Q: What part of the target does this nanobody cover? The target is an Lrp/AsnC family transcriptional regulator, or perhaps one domain of it.
Target sequence: MVDAYILIEVKPGTEIQVREKLERMKEVKSVEAVYGDYDLISKVTVRNMQRLQEFITKKLRSIKDITSTTTMICLE
Starting nanobody: QVQLQESGGGLVQAGGSLRLSCAASGQTSSIFAMGWFRQAPGKEREFVALIVLSNGYTYYADSVQGRFTISRDNAETTVYLQMNSLKPEDTAVYYCAANRSGISDSPKRYAYWGQGTQVTVSS

This is the structural model for those sequences.
Amino acid sequence: MVDAYILIEVKPGTEIQVREKLERMKEVKSVEAVYGDYDLISKVTVRNMQRLQEFITKKLRSIKDITSTTTMICLE
Amino acid sequence: QVQLQESGGGLVQAGGSLRLSCAASGQTSSIFAMGWFRQAPGKEREFVALIVLSNGYTYYADSVQGRFTISRDNAETTVYLQMNSLKPEDTAVYYCAANRSGISDSPKRYAYWGQGTQVTVSS
């Protein structure tokens, strides 16, 4: 299993809509709204590295209100 | 530290092709991903493509998907950007960048930058 945290910036005013879209995805374990330079932090769990890369390329990209993502892959 | 050197920029007609290279030197074992950003006059620097050095994962901006291919040399820490079907709107200074961790389309996540190479696409 591969865990990652995704740092997410969104278009202003879309935080709730983006959070809801992310929470419906089975790979997504949590989504938190945060203060600071990012709008959301999401924890995701997938079977392997290839599935993580597919998630980023396909599902994450499909959310057009996301302006930036940074995926930090957990060690272990 | 890591130093990045771009090469391969130039003038090309619309519909043409160009290949950029970026050679990394120094503490290259610390690099997680290398990528390309570009900046047209009067615009902000925008993401083009990245490659994760450990496994070859590639990720592209929507505007270049299907036309550009990022690749790497397994023997050296060098990445390439093959740019096909070039358009005048691809005209920009292209910057090579490298980070220490994360798959990111944000320039602020990249610790190392080249000096840039000019690409000009004429109609």

A: It covers a helix and the strand beside it. The helix offers Met49, Gln53, Ile56, Thr57 and Arg61; the strand runs from Thr67 to Ile73 and is rich in threonine. Glu9, Asp37 and Tyr38 lie at the margin. In the starting model, the binder's second loop (CDR2) meets the helix through Tyr57 and Tyr59, while Asp62 in the framework forms a salt bridge with the target's Arg61. The third loop (CDR3) follows the strand: Ile103 and Asp105 pair with it backbone to backbone, Ser104 hydrogen-bonds to Thr70, and Lys108 forms a salt bridge with Glu9. Numbers simply count along each chain. Every structure and binding effect discussed here is a computed estimate, not a laboratory measurement.

Q: Take Tyr59Asn + Ile103Arg + Ser106Gly. Tyr59 packs on the target's Arg61, Ile103 shares a backbone hydrogen bond with Thr71, and Ser106 only grazes Ser68. What happens?

A: The mutant is expected to hurt binding badly, so the working design stays as it is. The model finds no dependable placement for the new side chains. One plausible reason is that Arg103 brings a bulky positive charge where a nonpolar side chain sat, but the mutations aren't separated.

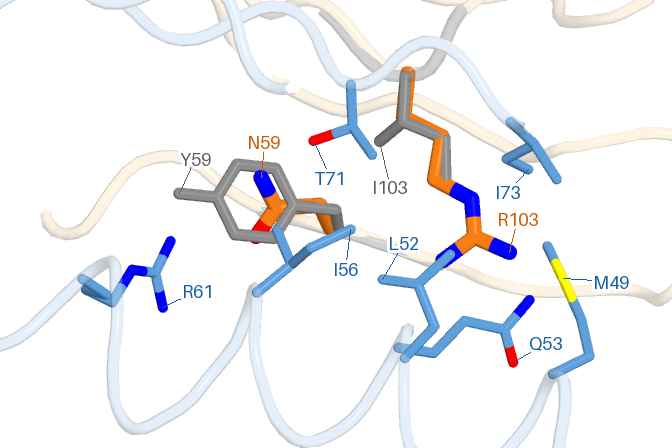
Close-up of Ile103Arg and Tyr59Asn near the target's Gln53, Ile56, Arg61 and Thr71, with old side chains gray, new ones orange and target residues blue, the mutant laid onto the earlier design's pose. Throughout, dashed lines are the polar contacts of just the one model drawn; the text counts only contacts that most of the models share.

Q: And Ser101Thr + Ile103Val + Arg109Leu? Ser101 lightly touches the target's Met72, Ile103 pairs with Thr71, and Arg109 packs on Thr70.

A: Predicted affinity is much lower, and the mutations are dropped. Yet the contacts look sound: Thr101 now packs on Met72, Val103 keeps the backbone bond to Thr71, Leu109 still packs on Thr70, and Tyr59 gains packing on Thr57. The contacts don't explain this drop.

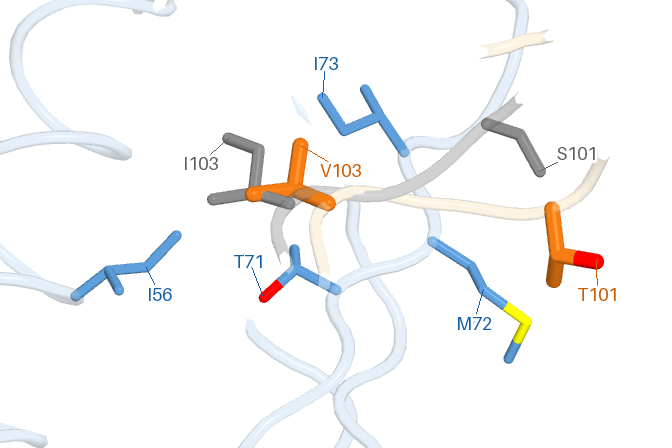
Close-up of Ile103Val and Ser101Thr near the target's Ile56, Thr71, Met72 and Ile73.

Q: What about Ser106Met alone? Ser106 sits in CDR3, with slight contact to the target's Ser68.

A: This single mutation is predicted to diminish binding greatly, so Ser106 stays. No reliable position emerges for Met106. A long, nonpolar side chain probably suits this small, polar neighborhood poorly.

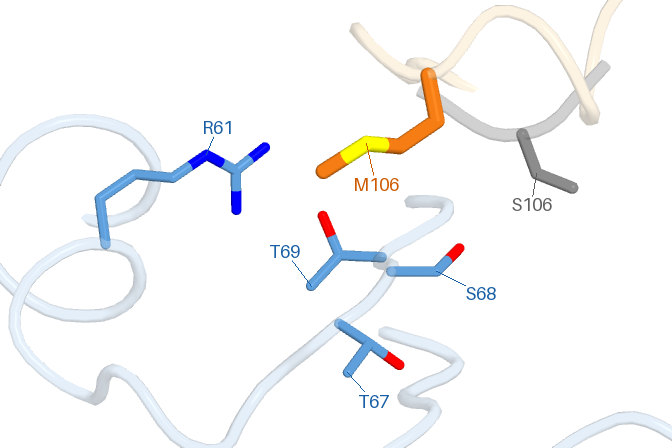
Close-up of Ser106Met near the target's Arg61, Thr67, Ser68 and Thr69.

Q: Next, Asn55Asp + Gly102Ala + Arg109Ala. Asn55 brushes the target's Met49 and Gln53, Gly102 brushes Thr71 and Met72, and Arg109 packs on Thr70.

A: Predicted affinity is higher, and Asp55, Ala102 and Ala109 all enter the working design. Asp55 now hydrogen-bonds to the target's Gln53, and Ser104 gains a bond to the backbone of Thr69. Ala102 still makes light contact, while Ala109 gives up most of the packing on Thr70. The new polar contacts may contribute, but no single mutation can be credited.

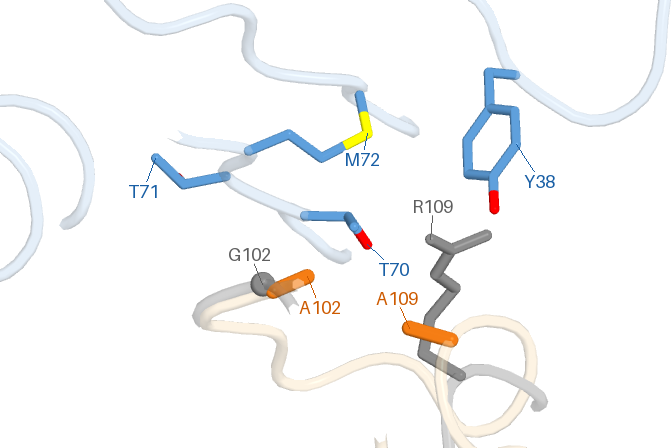
Close-up of Arg109Ala and Gly102Ala near the target's Tyr38, Thr70, Thr71 and Met72.

Q: Now Ser101Phe on that background, where Ser101 lightly touches the target's Thr71 and Met72?

A: It is predicted to be harmless, with binding about the same, so Ser101 is kept. Phe101 does pack on the target's Thr70 and Met72. The added nonpolar contact may be offset by some cost the contacts don't reveal.

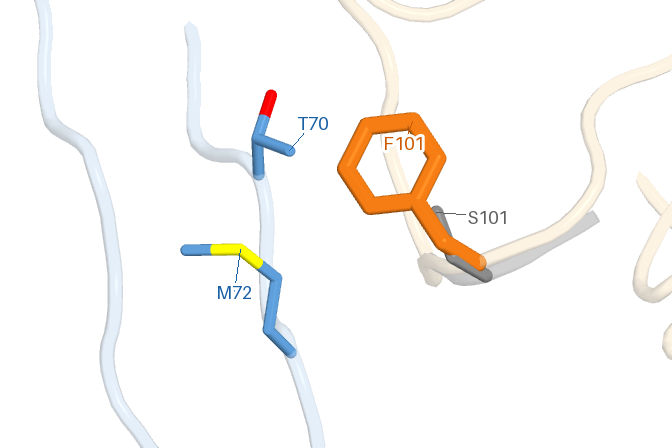
Close-up of Ser101Phe near the target's Thr70 and Met72.

Q: How does Phe32Arg + Tyr59Phe + Ile103Val fare? Phe32, in CDR1, grazes the target's Ile73; Tyr59 packs on Arg61; Ile103 packs on Ile56 and pairs with Thr71.

A: The combination is predicted to be very harmful and is not kept. The whole pose shifts. Arg32 packs on the target's Leu75, Phe59 moves to Met49, Leu52, Gln53 and Ile56, and Val103 pairs with Ile73 instead of Thr71. Polar links from Tyr60, Asp105 and Lys108 disappear. The new nonpolar contacts probably don't repay those losses, though which mutation drives the shift is unknown.

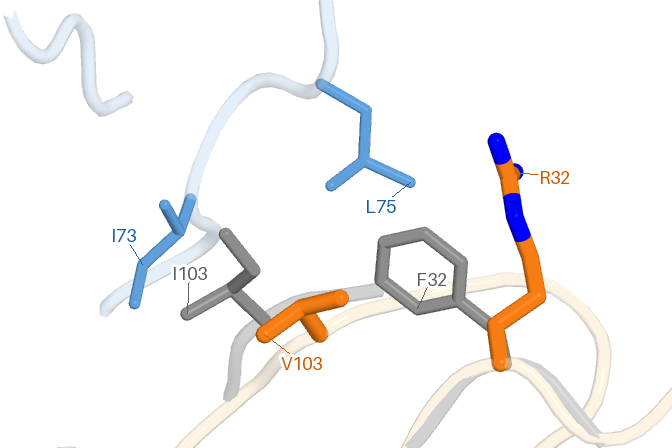
Close-up of Ile103Val and Phe32Arg near the target's Ile73 and Leu75, with the old binder laid onto the new pose.

Q: Consider Phe32Asn + Asp55Asn + Ser104Thr. Phe32 grazes the target's Ile73, Asp55 bonds to Gln53, and Ser104 bonds to Thr70 and the backbone of Thr69 while packing on Thr70.

A: Predicted affinity decreases sharply, and the working design is unchanged. The modelled interface is no longer dependable. Asn55 gives up a negative charge and Thr104 adds bulk at a closely contacted spot; either could matter, and the mutant cannot say which.

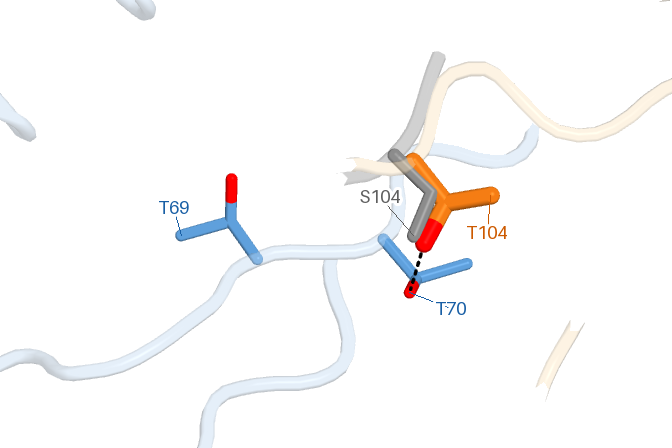
Close-up of Ser104Thr near the target's Thr69 and Thr70.

Q: What does Tyr57Ser do by itself? Tyr57 packs on the target's Gln53 and hydrogen-bonds to Thr57.

A: It is expected to help, so Ser57 joins the working design. Ser57 itself barely reaches Gln53. Around it, the backbone of Thr58 bonds to the target's Gln53, and Tyr59 packs on Gln53 rather than Arg61, while Asp55 loses its bond to Gln53. With contacts both won and lost, the cause of the gain is unclear.

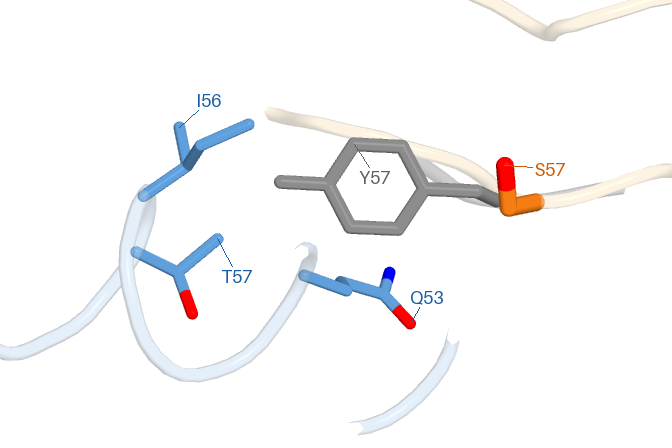
Close-up of Tyr57Ser near the target's Gln53, Ile56 and Thr57.

Q: With Ser57 in place, what does Ser101Phe do? Ser101 still makes only light contact, with the target's Thr71, Met72 and Ile73.

A: Predicted affinity is essentially unchanged, and Ser101 remains. Phe101 again packs on the target's Thr70 and Met72. The larger aromatic surface fits here, but seems to bring no net benefit on its own.

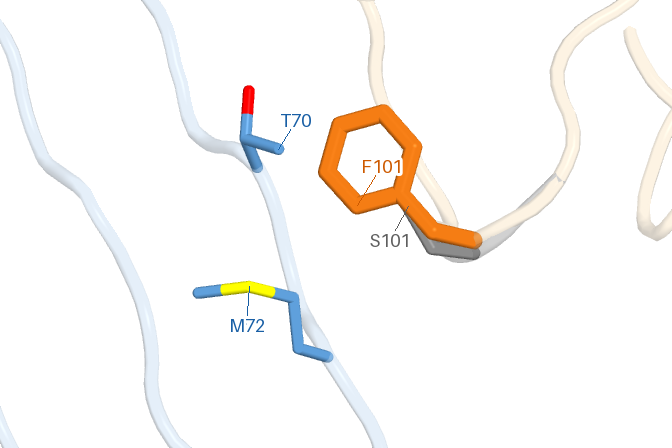
Close-up of Ser101Phe near the target's Thr70 and Met72.

Q: Then Ser57Asp + Tyr59Leu + Ala109Pro? Ser57 lightly touches the target's Gln53, Tyr59 packs on Gln53, Ile56 and Thr57, and Ala109 grazes Thr70.

A: This mutant is predicted to weaken binding a great deal, and none of it is carried forward. Asp57 packs on the target's Gln53 and Pro109 on Thr70, but Leu59 only skims Thr57 and Arg61. Losing the aromatic ring at position 59 is a likely contributor, though not an isolated one.

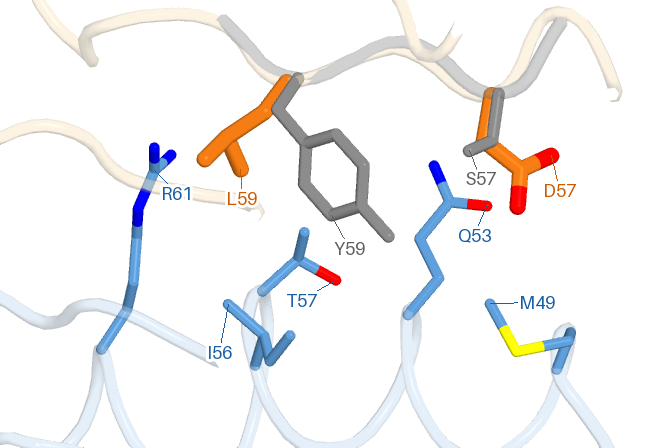
Close-up of Tyr59Leu and Ser57Asp near the target's Met49, Gln53, Ile56, Thr57 and Arg61.

Q: What of Ser57Arg + Asp105Leu + Lys108His? Ser57 touches Gln53 lightly. Asp105 packs on the target's Ser68 and bonds to Thr69 through both backbone and side chain. Lys108 pairs with Glu9, bonds to the backbone of Asp37 and packs on Tyr38.

A: Binding is expected to suffer heavily, so all the earlier residues stay. The model cannot place the altered loops with confidence. Leu105 cannot supply the side-chain hydrogen bond of Asp105, and His108 usually carries less positive charge than lysine, so lost polar contacts are a reasonable suspicion.

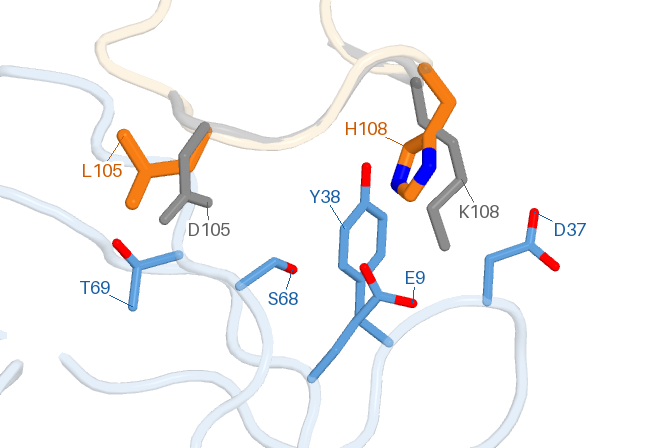
Close-up of Lys108His and Asp105Leu near the target's Glu9, Asp37, Tyr38, Ser68 and Thr69, with the mutant laid onto the earlier design's pose.

Q: And Ser104Glu on its own? Ser104 bonds to the target's Thr70 and to the backbone of Thr69, and packs on Thr70.

A: That one mutation is predicted to be severely harmful, and Ser104 is retained. Glu104 has no trustworthy position in the model. It is larger than serine and negatively charged, which probably disturbs a spot where a small polar side chain fits closely.

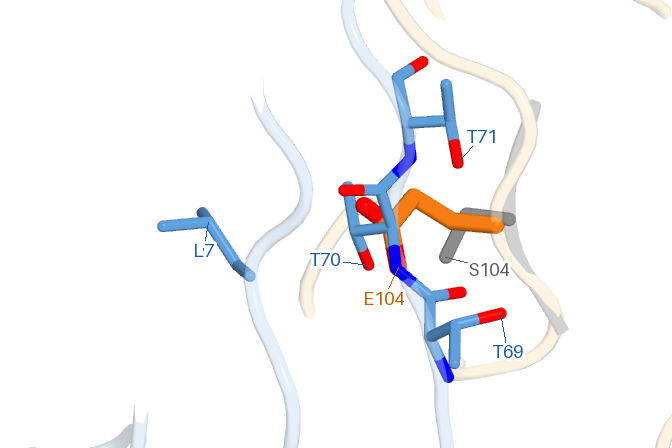
Close-up of Ser104Glu near the target's Leu7, Thr69, Thr70 and Thr71, with the mutant laid onto the earlier design's pose.

Q: Try Ser101Val + Ser104Pro + Asp105Gly. Ser101 makes light strand contact, Ser104 bonds to the target's Thr69 and Thr70, and Asp105 holds Ser68 and Thr69.

A: Predicted affinity falls steeply; the working design stands. Once more the docking is too uncertain to read new contacts. Neither Pro104 nor Gly105 has a side chain able to hydrogen-bond, so the polar grip on the strand likely suffers.

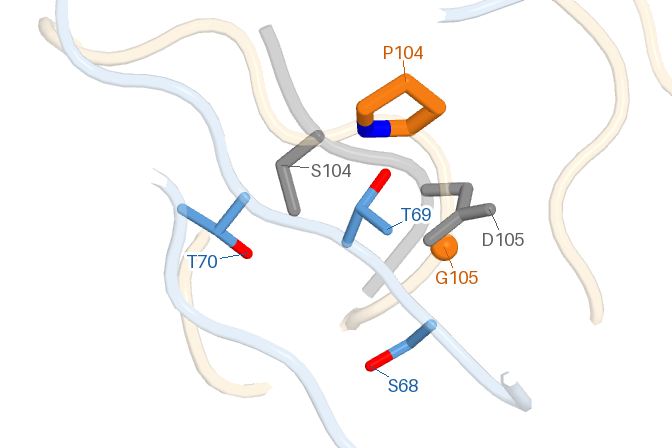
Close-up of Ser104Pro and Asp105Gly near the target's Ser68, Thr69 and Thr70, with the mutant laid onto the earlier design's pose.

Q: What about Ser101Ala + Ile103Phe + Asp105Glu? Ser101 touches the strand lightly, Ile103 packs on the target's Ile56 and pairs with Thr71, and Asp105 holds Ser68 and Thr69.

A: The prediction is a large loss of binding, and nothing is adopted. No firm contacts can be assigned to the new residues. Phe103 and Glu105 are both bigger than the residues they replace, so crowding is possible, even though Glu105 keeps the negative charge.

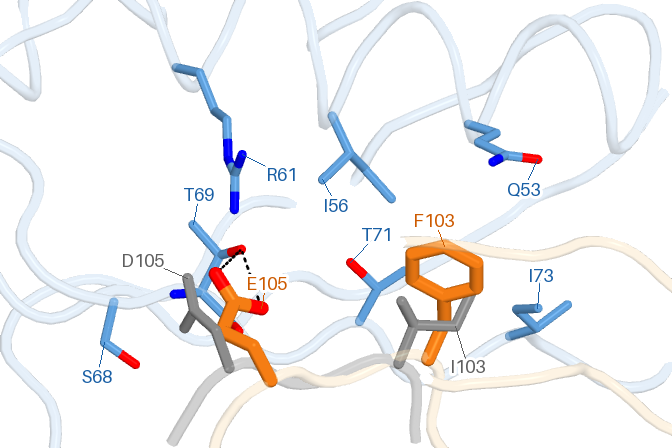
Close-up of Ile103Phe and Asp105Glu near the target's Gln53, Ile56, Arg61, Ser68, Thr69, Thr71 and Ile73.

Q: Now Ser57Phe + Arg100Ser + Ser101Phe. Ser57 lightly touches the target's Gln53, Arg100 has no steady contact with the target, and Ser101 grazes Thr71, Met72 and Ile73.

A: The mutant is predicted to boost binding, and Phe57, Ser100 and Phe101 enter the working design. Phe57 packs on the target's Gln53 and Thr57, and Phe101 on Thr70 and Met72. Asp55 regains its bond to Gln53 and Tyr59 its packing on Arg61, while Thr58's backbone bond and Tyr59's packing on Gln53 go. Added aromatic contact may help, but Ser101Phe alone is neutral on the earlier backgrounds, and the shares of the other mutations are unresolved.

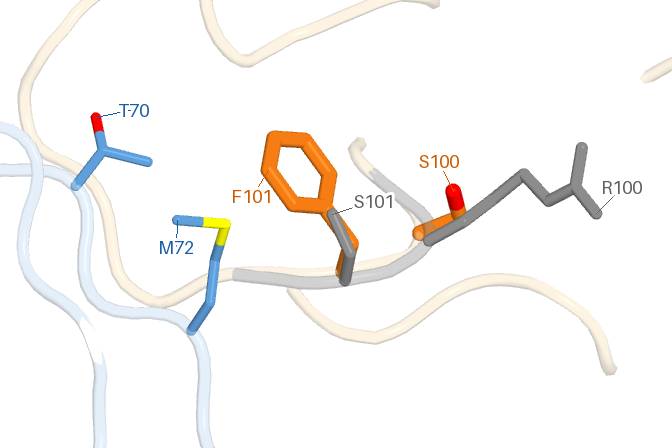
Close-up of Ser101Phe and Arg100Ser near the target's Thr70 and Met72.

Q: On this background, what does Asp55Ile + Tyr59Ile + Asp105Gln do? Asp55 bonds to the target's Gln53, Tyr59 packs on Ile56, Thr57 and Arg61, and Asp105 holds Ser68 and Thr69.

A: It is expected to hurt strongly, so the mutations are discarded. Ile55 packs on the target's Met49 and Ile59 only on Thr57. Gln105 keeps its bonds to Thr69 and adds another, but no longer packs on Ser68. Thr58's backbone bond to Gln53 returns, while Phe57 loses its packing on Thr57. Fewer polar and aromatic contacts on the helix may be to blame.

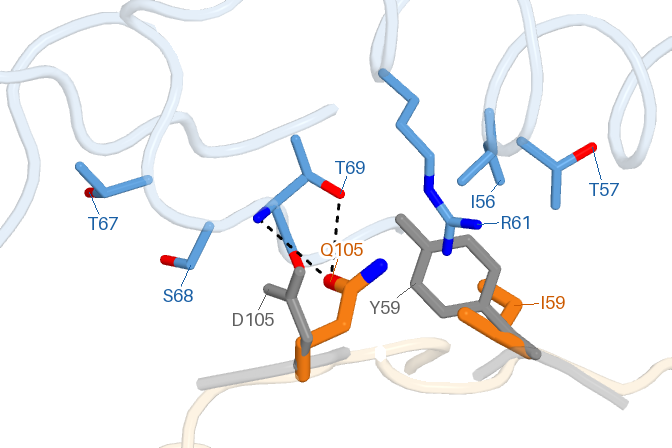
Close-up of Asp105Gln and Tyr59Ile near the target's Ile56, Thr57, Arg61, Thr67, Ser68 and Thr69.

Q: How about Phe57Asn + Phe101Met + Ile103Leu? Phe57 packs on the target's Gln53 and Thr57, Phe101 on Thr70 and Met72, and Ile103 on Ile56 while pairing with Thr71.

A: Predicted affinity is far lower, and the working design keeps all the original residues. Asn57 and Met101 make only light contact, and Leu103 keeps the backbone bond to Thr71 but not the packing on Ile56. Asp55 also loses its bond to Gln53, and Tyr59 trades Arg61 for Gln53. Reduced aromatic and nonpolar packing is a fair explanation for the group.

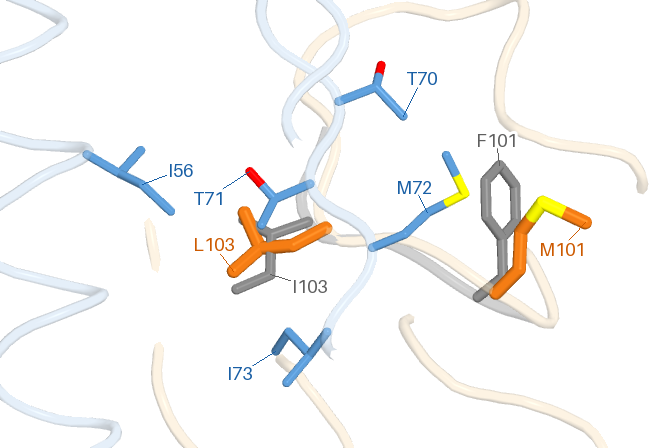
Close-up of Ile103Leu and Phe101Met near the target's Ile56, Thr70, Thr71, Met72 and Ile73.

Q: And Tyr59Arg + Phe101Leu + Ile103Ala? Tyr59 packs on the target's Ile56, Thr57 and Arg61, Phe101 on Thr70 and Met72, and Ile103 on Ile56 while pairing with Thr71.

A: This is predicted to be very damaging, and it is not adopted. The model offers no confident arrangement. Arg59 would bring positive charge toward the target's Arg61, and Ala103 is smaller than isoleucine; either may contribute.

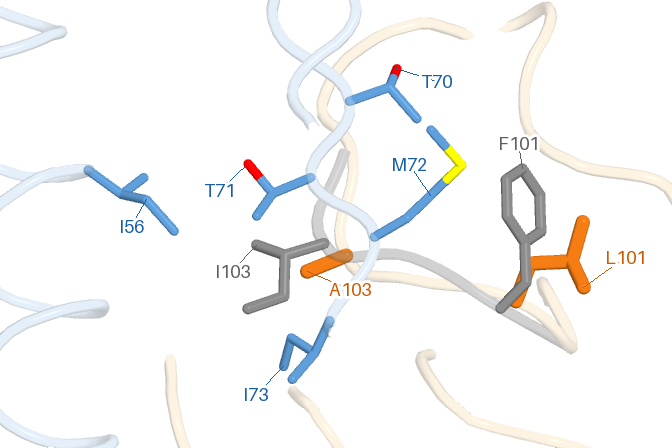
Close-up of Phe101Leu and Ile103Ala near the target's Ile56, Thr70, Thr71, Met72 and Ile73, with the mutant laid onto the earlier design's pose.

Q: Which design comes out best overall?

A: It is the working design that gained Phe57, Ser100 and Phe101. Relative to the start, it carries Asn55Asp + Tyr57Phe + Arg100Ser + Ser101Phe + Gly102Ala + Arg109Ala, and its predicted affinity is much higher.
Best design: QVQLQESGGGLVQAGGSLRLSCAASGQTSSIFAMGWFRQAPGKEREFVALIVLSDGFTYYADSVQGRFTISRDNAETTVYLQMNSLKPEDTAVYYCAANSFAISDSPKAYAYWGQGTQVTVSS

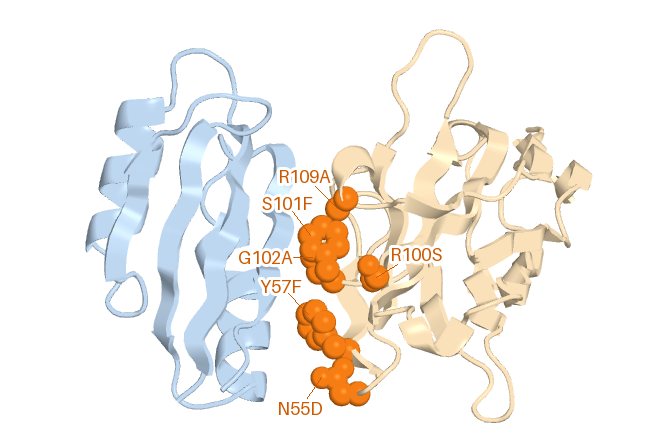
The whole final complex, with the target pale blue, the binder pale orange and the side chains that differ from the start shown as orange spheres.

Q: So what does this target want from a binder?

A: On the helix, the predictions favor an aromatic residue at 59, beside the target's Ile56, Thr57 and Arg61. Tyrosine is the safe choice, since every replacement appears in a losing group, though never alone. Position 57 accepts serine or phenylalanine, while Asp, Arg and Asn appear only in losing groups. Aspartate at 55 can bond to Gln53, and Asp62, never varied, offers Arg61 an opposite charge.

Along the strand, the predictions favor keeping Ile103, Ser104 and Asp105: a nonpolar residue toward Ile56, then a small polar one and a short acidic one at Thr69 and Thr70. The evidence is clearest against glutamate at 104 and methionine at 106, each predicted to be very harmful alone. Replacements at 103 and 105 fail only in company, so their separate costs remain open. Phenylalanine at 101 suits Thr70 and Met72, but is neutral by itself. Lys108 is worth keeping opposite Glu9, and alanine at 109 is acceptable. Above all, avoid bulk or misplaced charge where CDR3 lies close to the strand, and don't assume that more contacts mean tighter predicted binding.